Substitutions in a minibinder for an Enterococcus mundtii DUF536 protein

Target, the DUF536 domain-containing protein: MEKPKKNIEVTRFLNTAIRDGVLNPQAIGQESLSRLRLHILIKEQSLTINLKAPNLSDNVFQRISRQLDVVKKFSQQTASITAENIQLSAKQIDQKIERLTEKDRELNEQIREIKSEVKKLSSRTANPDEYNKATTKLNNANKELSNNRNNIYSHRAMKLVLKEQERQQTKSVRRESVDQSPRRQSVSQVTSEPRQSVAQKLSTPIFST

Starting binder, 70 residues: DDDDDDDDEAKFAAFIRELLALKAKVDRFMQDFLSGIDDPAKQDKAYDDFQRGVDKEQDDILDKYADLFD

This is the structural model for those sequences.
Amino acid sequence: MEKPKKNIEVTRFLNTAIRDGVLNPQAIGQESLSRLRLHILIKEQSLTINLKAPNLSDNVFQRISRQLDVVKKFSQQTASITAENIQLSAKQIDQKIERLTEKDRELNEQIREIKSEVKKLSSRTANPDEYNKATTKLNNANKELSNNRNNIYSHRAMKLVLKEQERQQTKSVRRESVDQSPRRQSVSQVTSEPRQSVAQKLSTPIFST
Amino acid sequence: DDDDDDDDEAKFAAFIRELLALKAKVDRFMQDFLSGIDDPAKQDKAYDDFQRGVDKEQDDILDKYADLFD
């Protein structure tokens, strides 16, 4: 599989791979992969809910099941953020971001030291093995920094998902109070005997609309 | 400095809001509409047609927020 060139192209490749049940995480750069973990978590949640829908044909059920299996496998293969992590509280996410931010500082200091070492060795022609060892060490440290920053990004995105889910729950409580309130049912025997059936049906699937 | 972080977080919040709106649309279709189709062949076709629309809308959202994915 050819490596994706841009982040939007990576997202389209991931969506196609999930839909078609073919996923190769090695074909996707670590930076792009971390940025798409939020999308994967939202997809997993949706597919899990969709499997609980009543009266699914065998074909639809099996197609959603296969897609969910691919999404779960992708989450496992990408390791540091999974669907279980989206259930964490905002405080736990903030604590993780703080630890990752401290690691960012440590990695930047290490990189400065390694850059100084590489610079000293680049002014010498006598020991290419030491130069190559130092540049490999620098490349590895830069890779670790990039991965750590992608983890910070993913955790910030997870916090926004949690925030939005809390906002939707508050909206649902207000809507449920209006739609299901005993005062509405008491008053609405006149207005809503057929509409209460429809409104109860509509209020079951959607609290966010 | 702080403005840059707020702009990125605001863009992420908008992106998340659109993805969750699409998720809600999918969940509503599955729970309310698709489940009411008794003929399995008609249900399969309705799912396929809906899923094509979802894929397009998802691509449109990703295009709108492409700057988040440098």

The binder's two helices meet a mostly helical site. Binder Q43 hydrogen bonds to the target loop at N55 and S57, binder Y47 lies against target V60, R63 and I64, and the end of the second helix reaches target N7 and R35. All structures and outcomes here are a model's predictions, plausible but untested by experiment. Each variant is compared with the template, the best design up to that point.

The first variant changes Y to W at position 47 and Q to F at position 58. Predicted binding is reduced, and the pose differs. W47 adds contact with target Q67, but F58 cannot make the glutamine's hydrogen bonds to target N15, H39 and K43, which may outweigh the added packing.

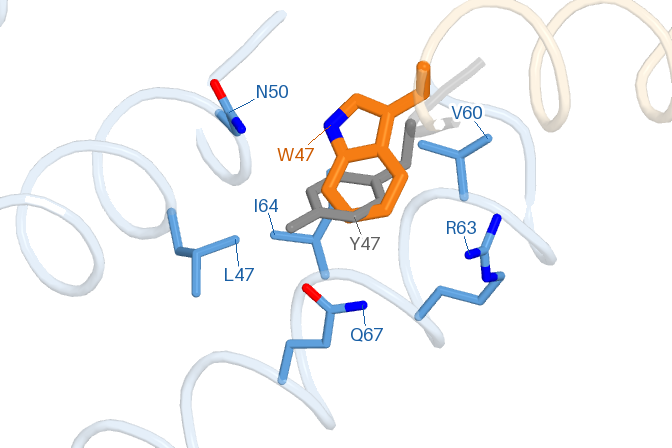
Position 47, Y to W, near target V60, R63, I64 and Q67, with the old side chain gray, the new one orange and target residues blue. These views use one predicted model apiece and draw its polar contacts as dashes; a bond that most other predictions lack is treated as absent in the text.

With Q to L at position 43 and Y to W at position 47, predicted affinity decreases sharply. No reliable pose emerges. The previous variant still docked with W47, so suspicion falls on L43, which cannot form side-chain hydrogen bonds to target N55 and S57.

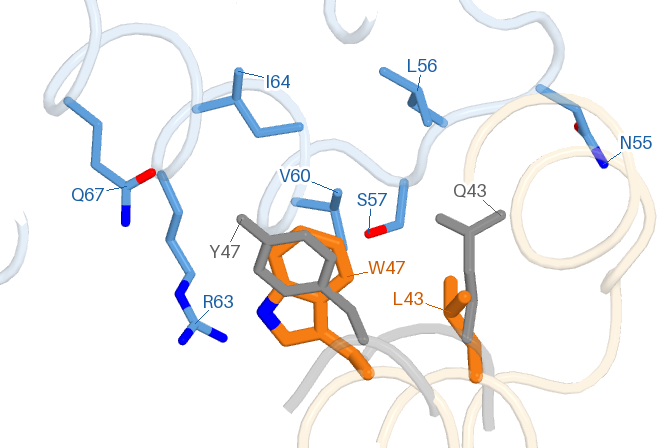
Positions 43, Q to L, and 47, Y to W, overlaid near target N55, S57, V60 and R63.

Changing A to P at position 24 and L to K at position 62 greatly reduces predicted binding and leaves the docking uncertain. A24 has no lasting target contact, but proline could break the first helix. K62 puts a charge where leucine touched target T11. Either could be responsible.

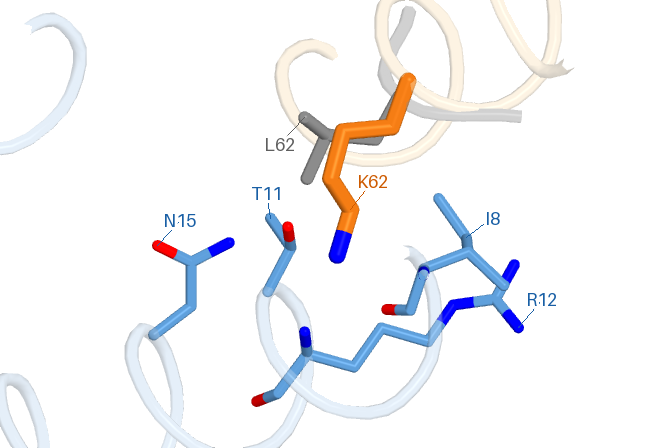
Position 62, L to K, overlaid near target I8, T11 and R12.

Next come R to F at position 17 and F to K at position 69. Predicted binding is much reduced, again without a dependable pose. R17 makes no regular target contact, whereas F69 rests against target N7, R35 and L36, where lysine might be repelled by the arginine.

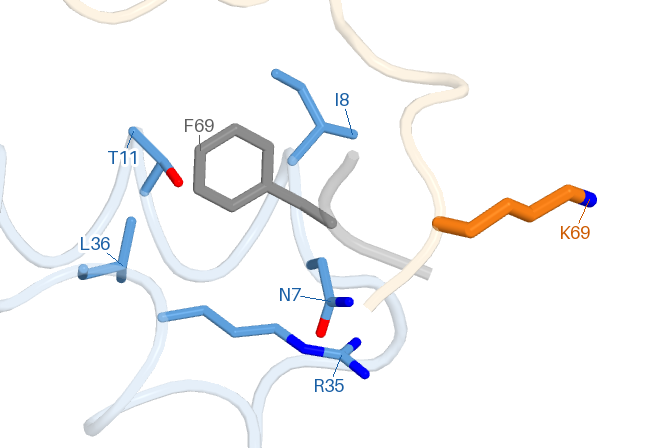
Position 69, F to K, overlaid near target N7, R35 and L36.

On changing D to E at position 27, predicted affinity increases. The longer side chain trades a hydrogen bond with target S46 for packing against I49. The binder shifts, so that its K23 moves from target I42 and S46 to I49 and its Y47 hydrogen bonds to target N50. The gain may come from this reseating as a whole. E27 enters the template.

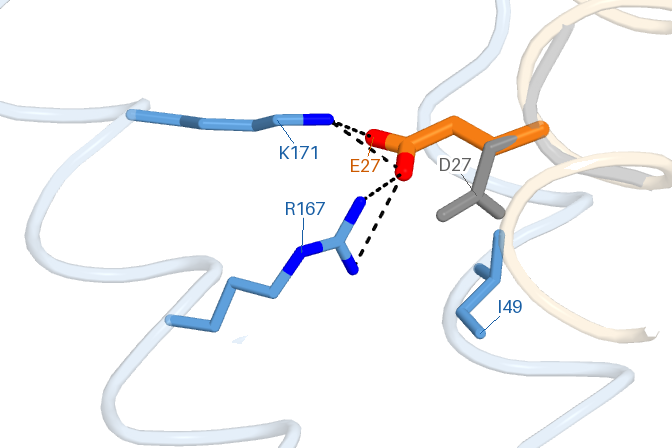
Position 27, D to E, overlaid near target I49, R167 and K171.

Pairing L to S at position 19 with D to W at position 70 greatly reduces predicted binding. In the shifted template, D70 forms a salt bridge with target R35, whereas W70 only grazes N7 and R35. Position 19 has no consistent target contact either way, though serine might weaken the binder's own helix.

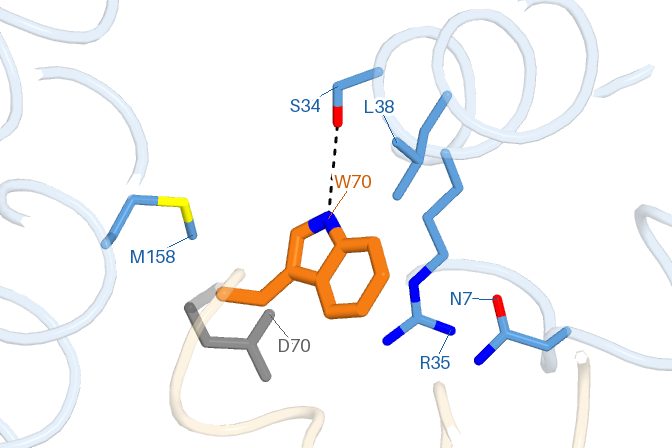
Position 70, D to W, overlaid near target N7 and R35.

Predicted affinity also decreases steeply with M to Y at position 30 and L to T at position 62, and the model cannot settle on a pose. M30 sits against target N50 and A53, where a rigid ring may fit poorly. Threonine may be too short to replace L62 against target N7 and H39.

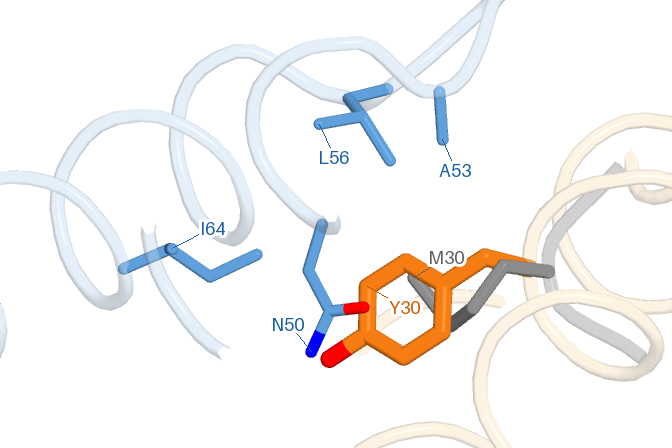
Position 30, M to Y, near target N50, A53 and L56.

For D to S at position 59 with L to M at position 62, predicted binding is reduced. S59 keeps the hydrogen bond to target T11 and adds one to the N7 backbone, while M62 extends to target L38 and I42. Binder E27 loses target I49, but the contacts do not clearly explain the decline.

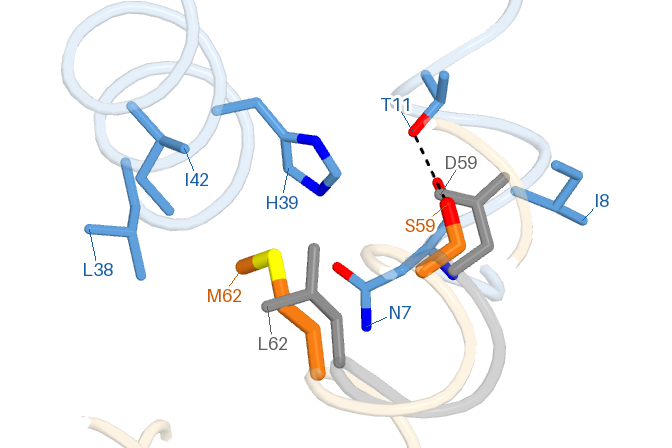
Positions 59, D to S, and 62, L to M, near target N7, T11, L38 and I42.

With D to Y at position 5 and Q to K at position 58, predicted binding is improved. Position 5 stays clear of the target. K58 retains the glutamine's packing on target I42 and adds hydrogen bonds to T11 and H39, making it the likelier contributor, although it is not tested alone. Both substitutions are carried forward.

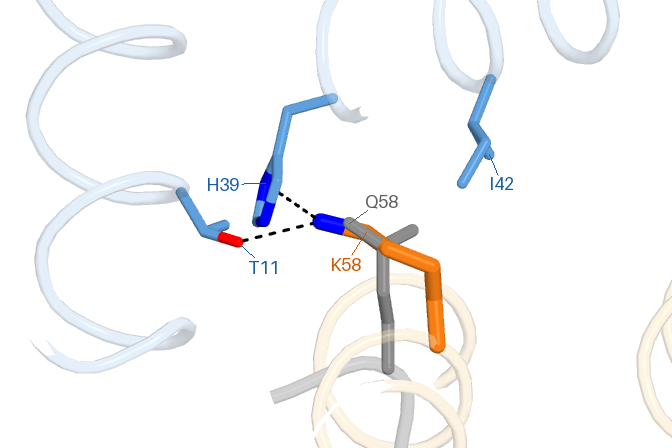
Position 58, Q to K, near target T11, H39 and I42.

Changing S to A at position 35 and D to E at position 44 leaves predicted binding essentially unchanged. Alanine touches target P54 as serine did. E44 keeps the salt bridge to target R63 and packs against it, but drops the hydrogen bond to N59, perhaps an even trade. Neither is kept.

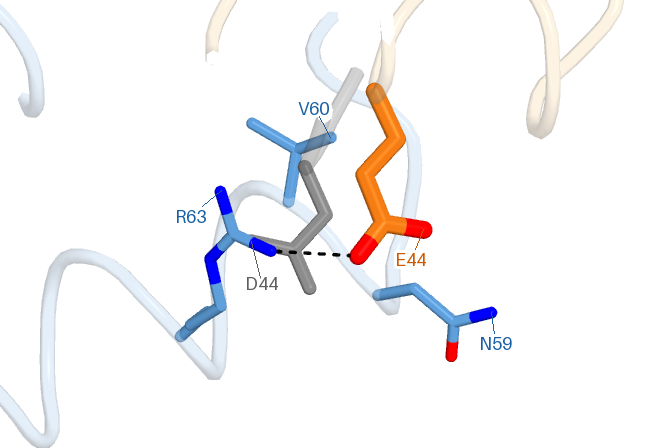
Position 44, D to E, near target N59, V60 and R63.

After K to F at position 23, predicted affinity is about level. The ring touches target I42 and Q45 as well as I49, but the binder moves and its F69 leaves target L38. The larger local contact brings no clear benefit, and K23 stays.

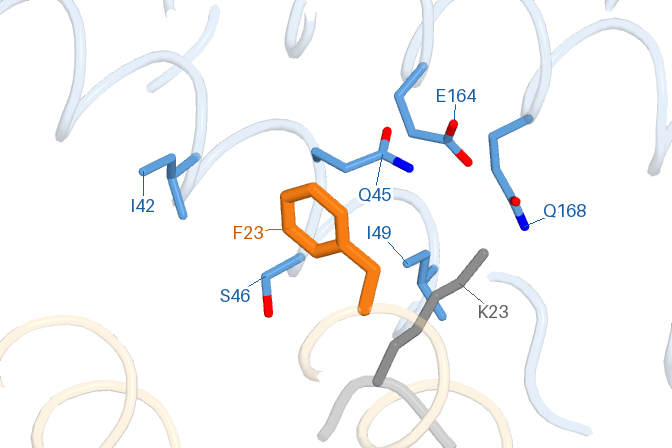
Position 23, K to F, near target I42, Q45 and I49.

Combining V to I at position 26 with D to E at position 44 increases predicted affinity. I26 brushes target S46 in addition to I49 and N50, while E44 keeps V60 and the R63 salt bridge but loses N59. Binder E27 leaves target I49 as the pose shifts. E44 brought no gain alongside A35, so I26 or the pairing may matter, though the contacts explain little. Both join the template.

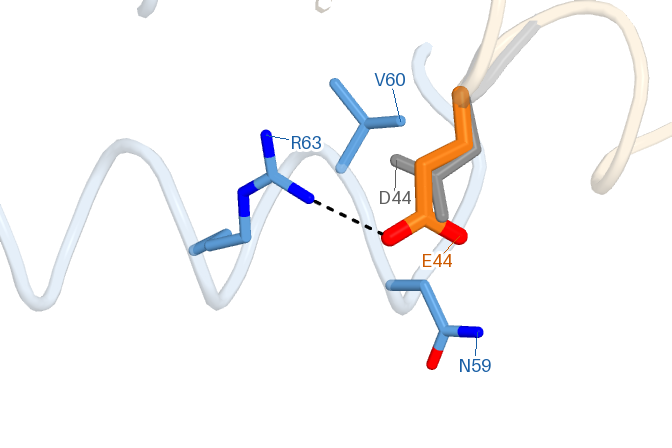
Position 44, D to E, overlaid near target N59, V60 and R63.

With L to I at position 19 and I to T at position 26, predicted binding is practically unchanged. Position 19 loses a faint contact with target F207, and T26 still skims target I49 and N50. These marginal contacts seem to tolerate change, and the template stands.

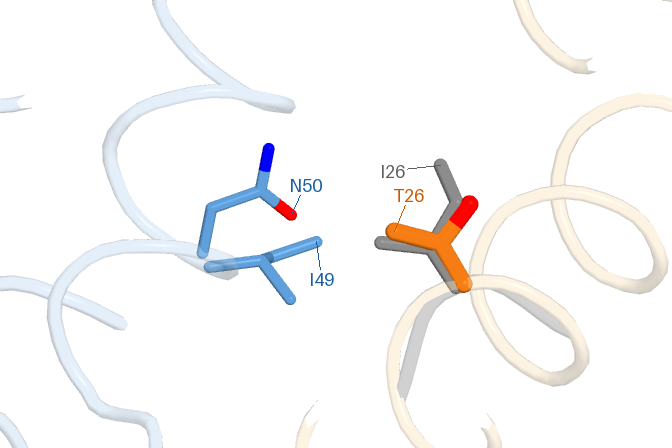
Position 26, I to T, overlaid near target I49 and N50.

Substituting D to E at position 48 and F to R at position 69 reduces predicted binding. E48 preserves the salt bridge with target R63. R69 gives up packing on target L38 and brings a positive charge close to R35, the more probable cause.

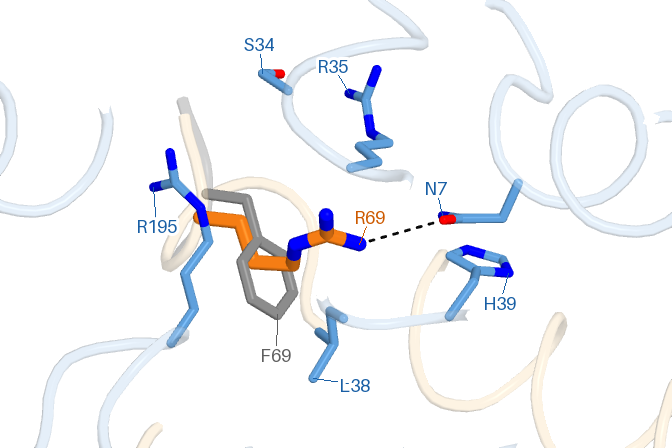
Position 69, F to R, overlaid near target R35 and L38.

For D to V at position 2 with D to R at position 59, predicted affinity decreases. V2 hardly reaches target R149. R59 lies against target N7, I8 and T11 without the aspartate's hydrogen bond to T11, and binder K58 loses its bonds to T11 and H39. Two adjacent positive residues may disturb this polar network.

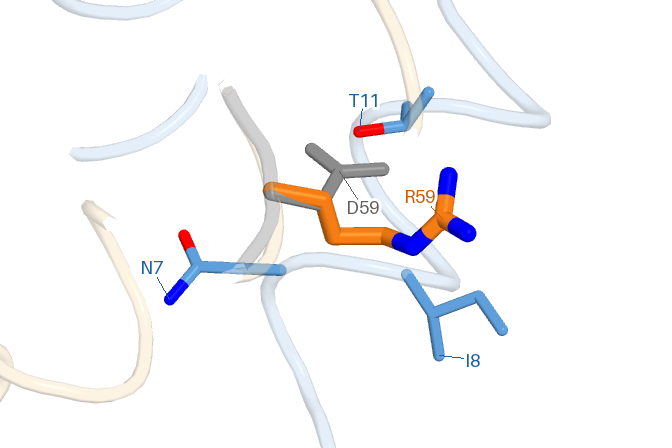
Position 59, D to R, overlaid near target N7, I8 and T11.

Changing K to V at position 23 and D to Q at position 70 reduces predicted binding. Lysine's long chain lies against target I49 and F207, whereas valine only just reaches I49. Position 70 swaps a faint contact with target R35 for one with S34 and loses its side-chain charge. Either change may contribute.

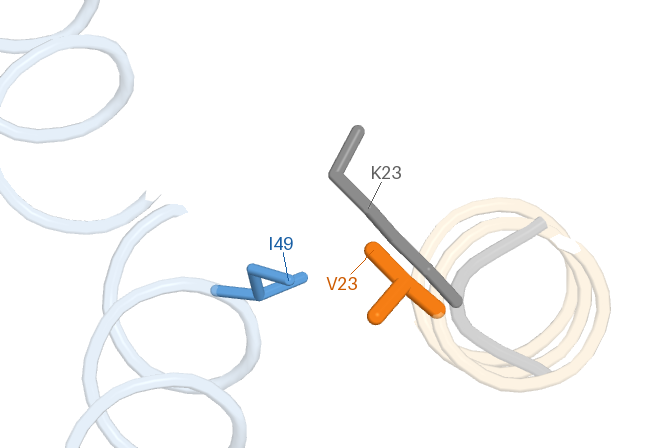
Position 23, K to V, overlaid near target I49.

The best design overall carries Y5, I26, E27, E44 and K58. Its predicted binding is greatly improved over the start, and its interface is modelled with confidence.

Final binder: DDDDYDDDEAKFAAFIRELLALKAKIERFMQDFLSGIDDPAKQEKAYDDFQRGVDKEKDDILDKYADLFD

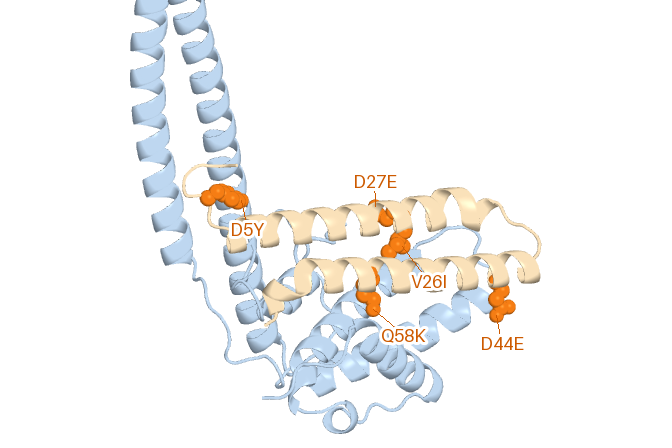
The whole final complex, with the target pale blue, the binder pale orange and the substituted side chains as orange spheres.

The predictions favor a binder that surrounds hydrophobic packing with well-placed polar groups. On the second helix, Q43 hydrogen bonds to the target's N55 to S57 loop, and Y47 bonds to target N50 while covering V60 and I64. Acidic residues at binder positions 44, 48 and 55 pair with target R63 and K43. Binder K58 and D59 bond to target T11, beside L62 and F69, which pack on target L38. On the first helix, the predictions favor glutamate over aspartate at 27, a long or large side chain at 23 against target I49, and M30 against target N50 and A53. Binder F12, I16 and L20 add untested packing near the target's C terminus.

The predictions argue against nonpolar replacements at binder positions 43 and 58, positive charge at 59 or 69, replacing L62, and proline within the first helix. These cautions come from paired substitutions, so each remains an inference.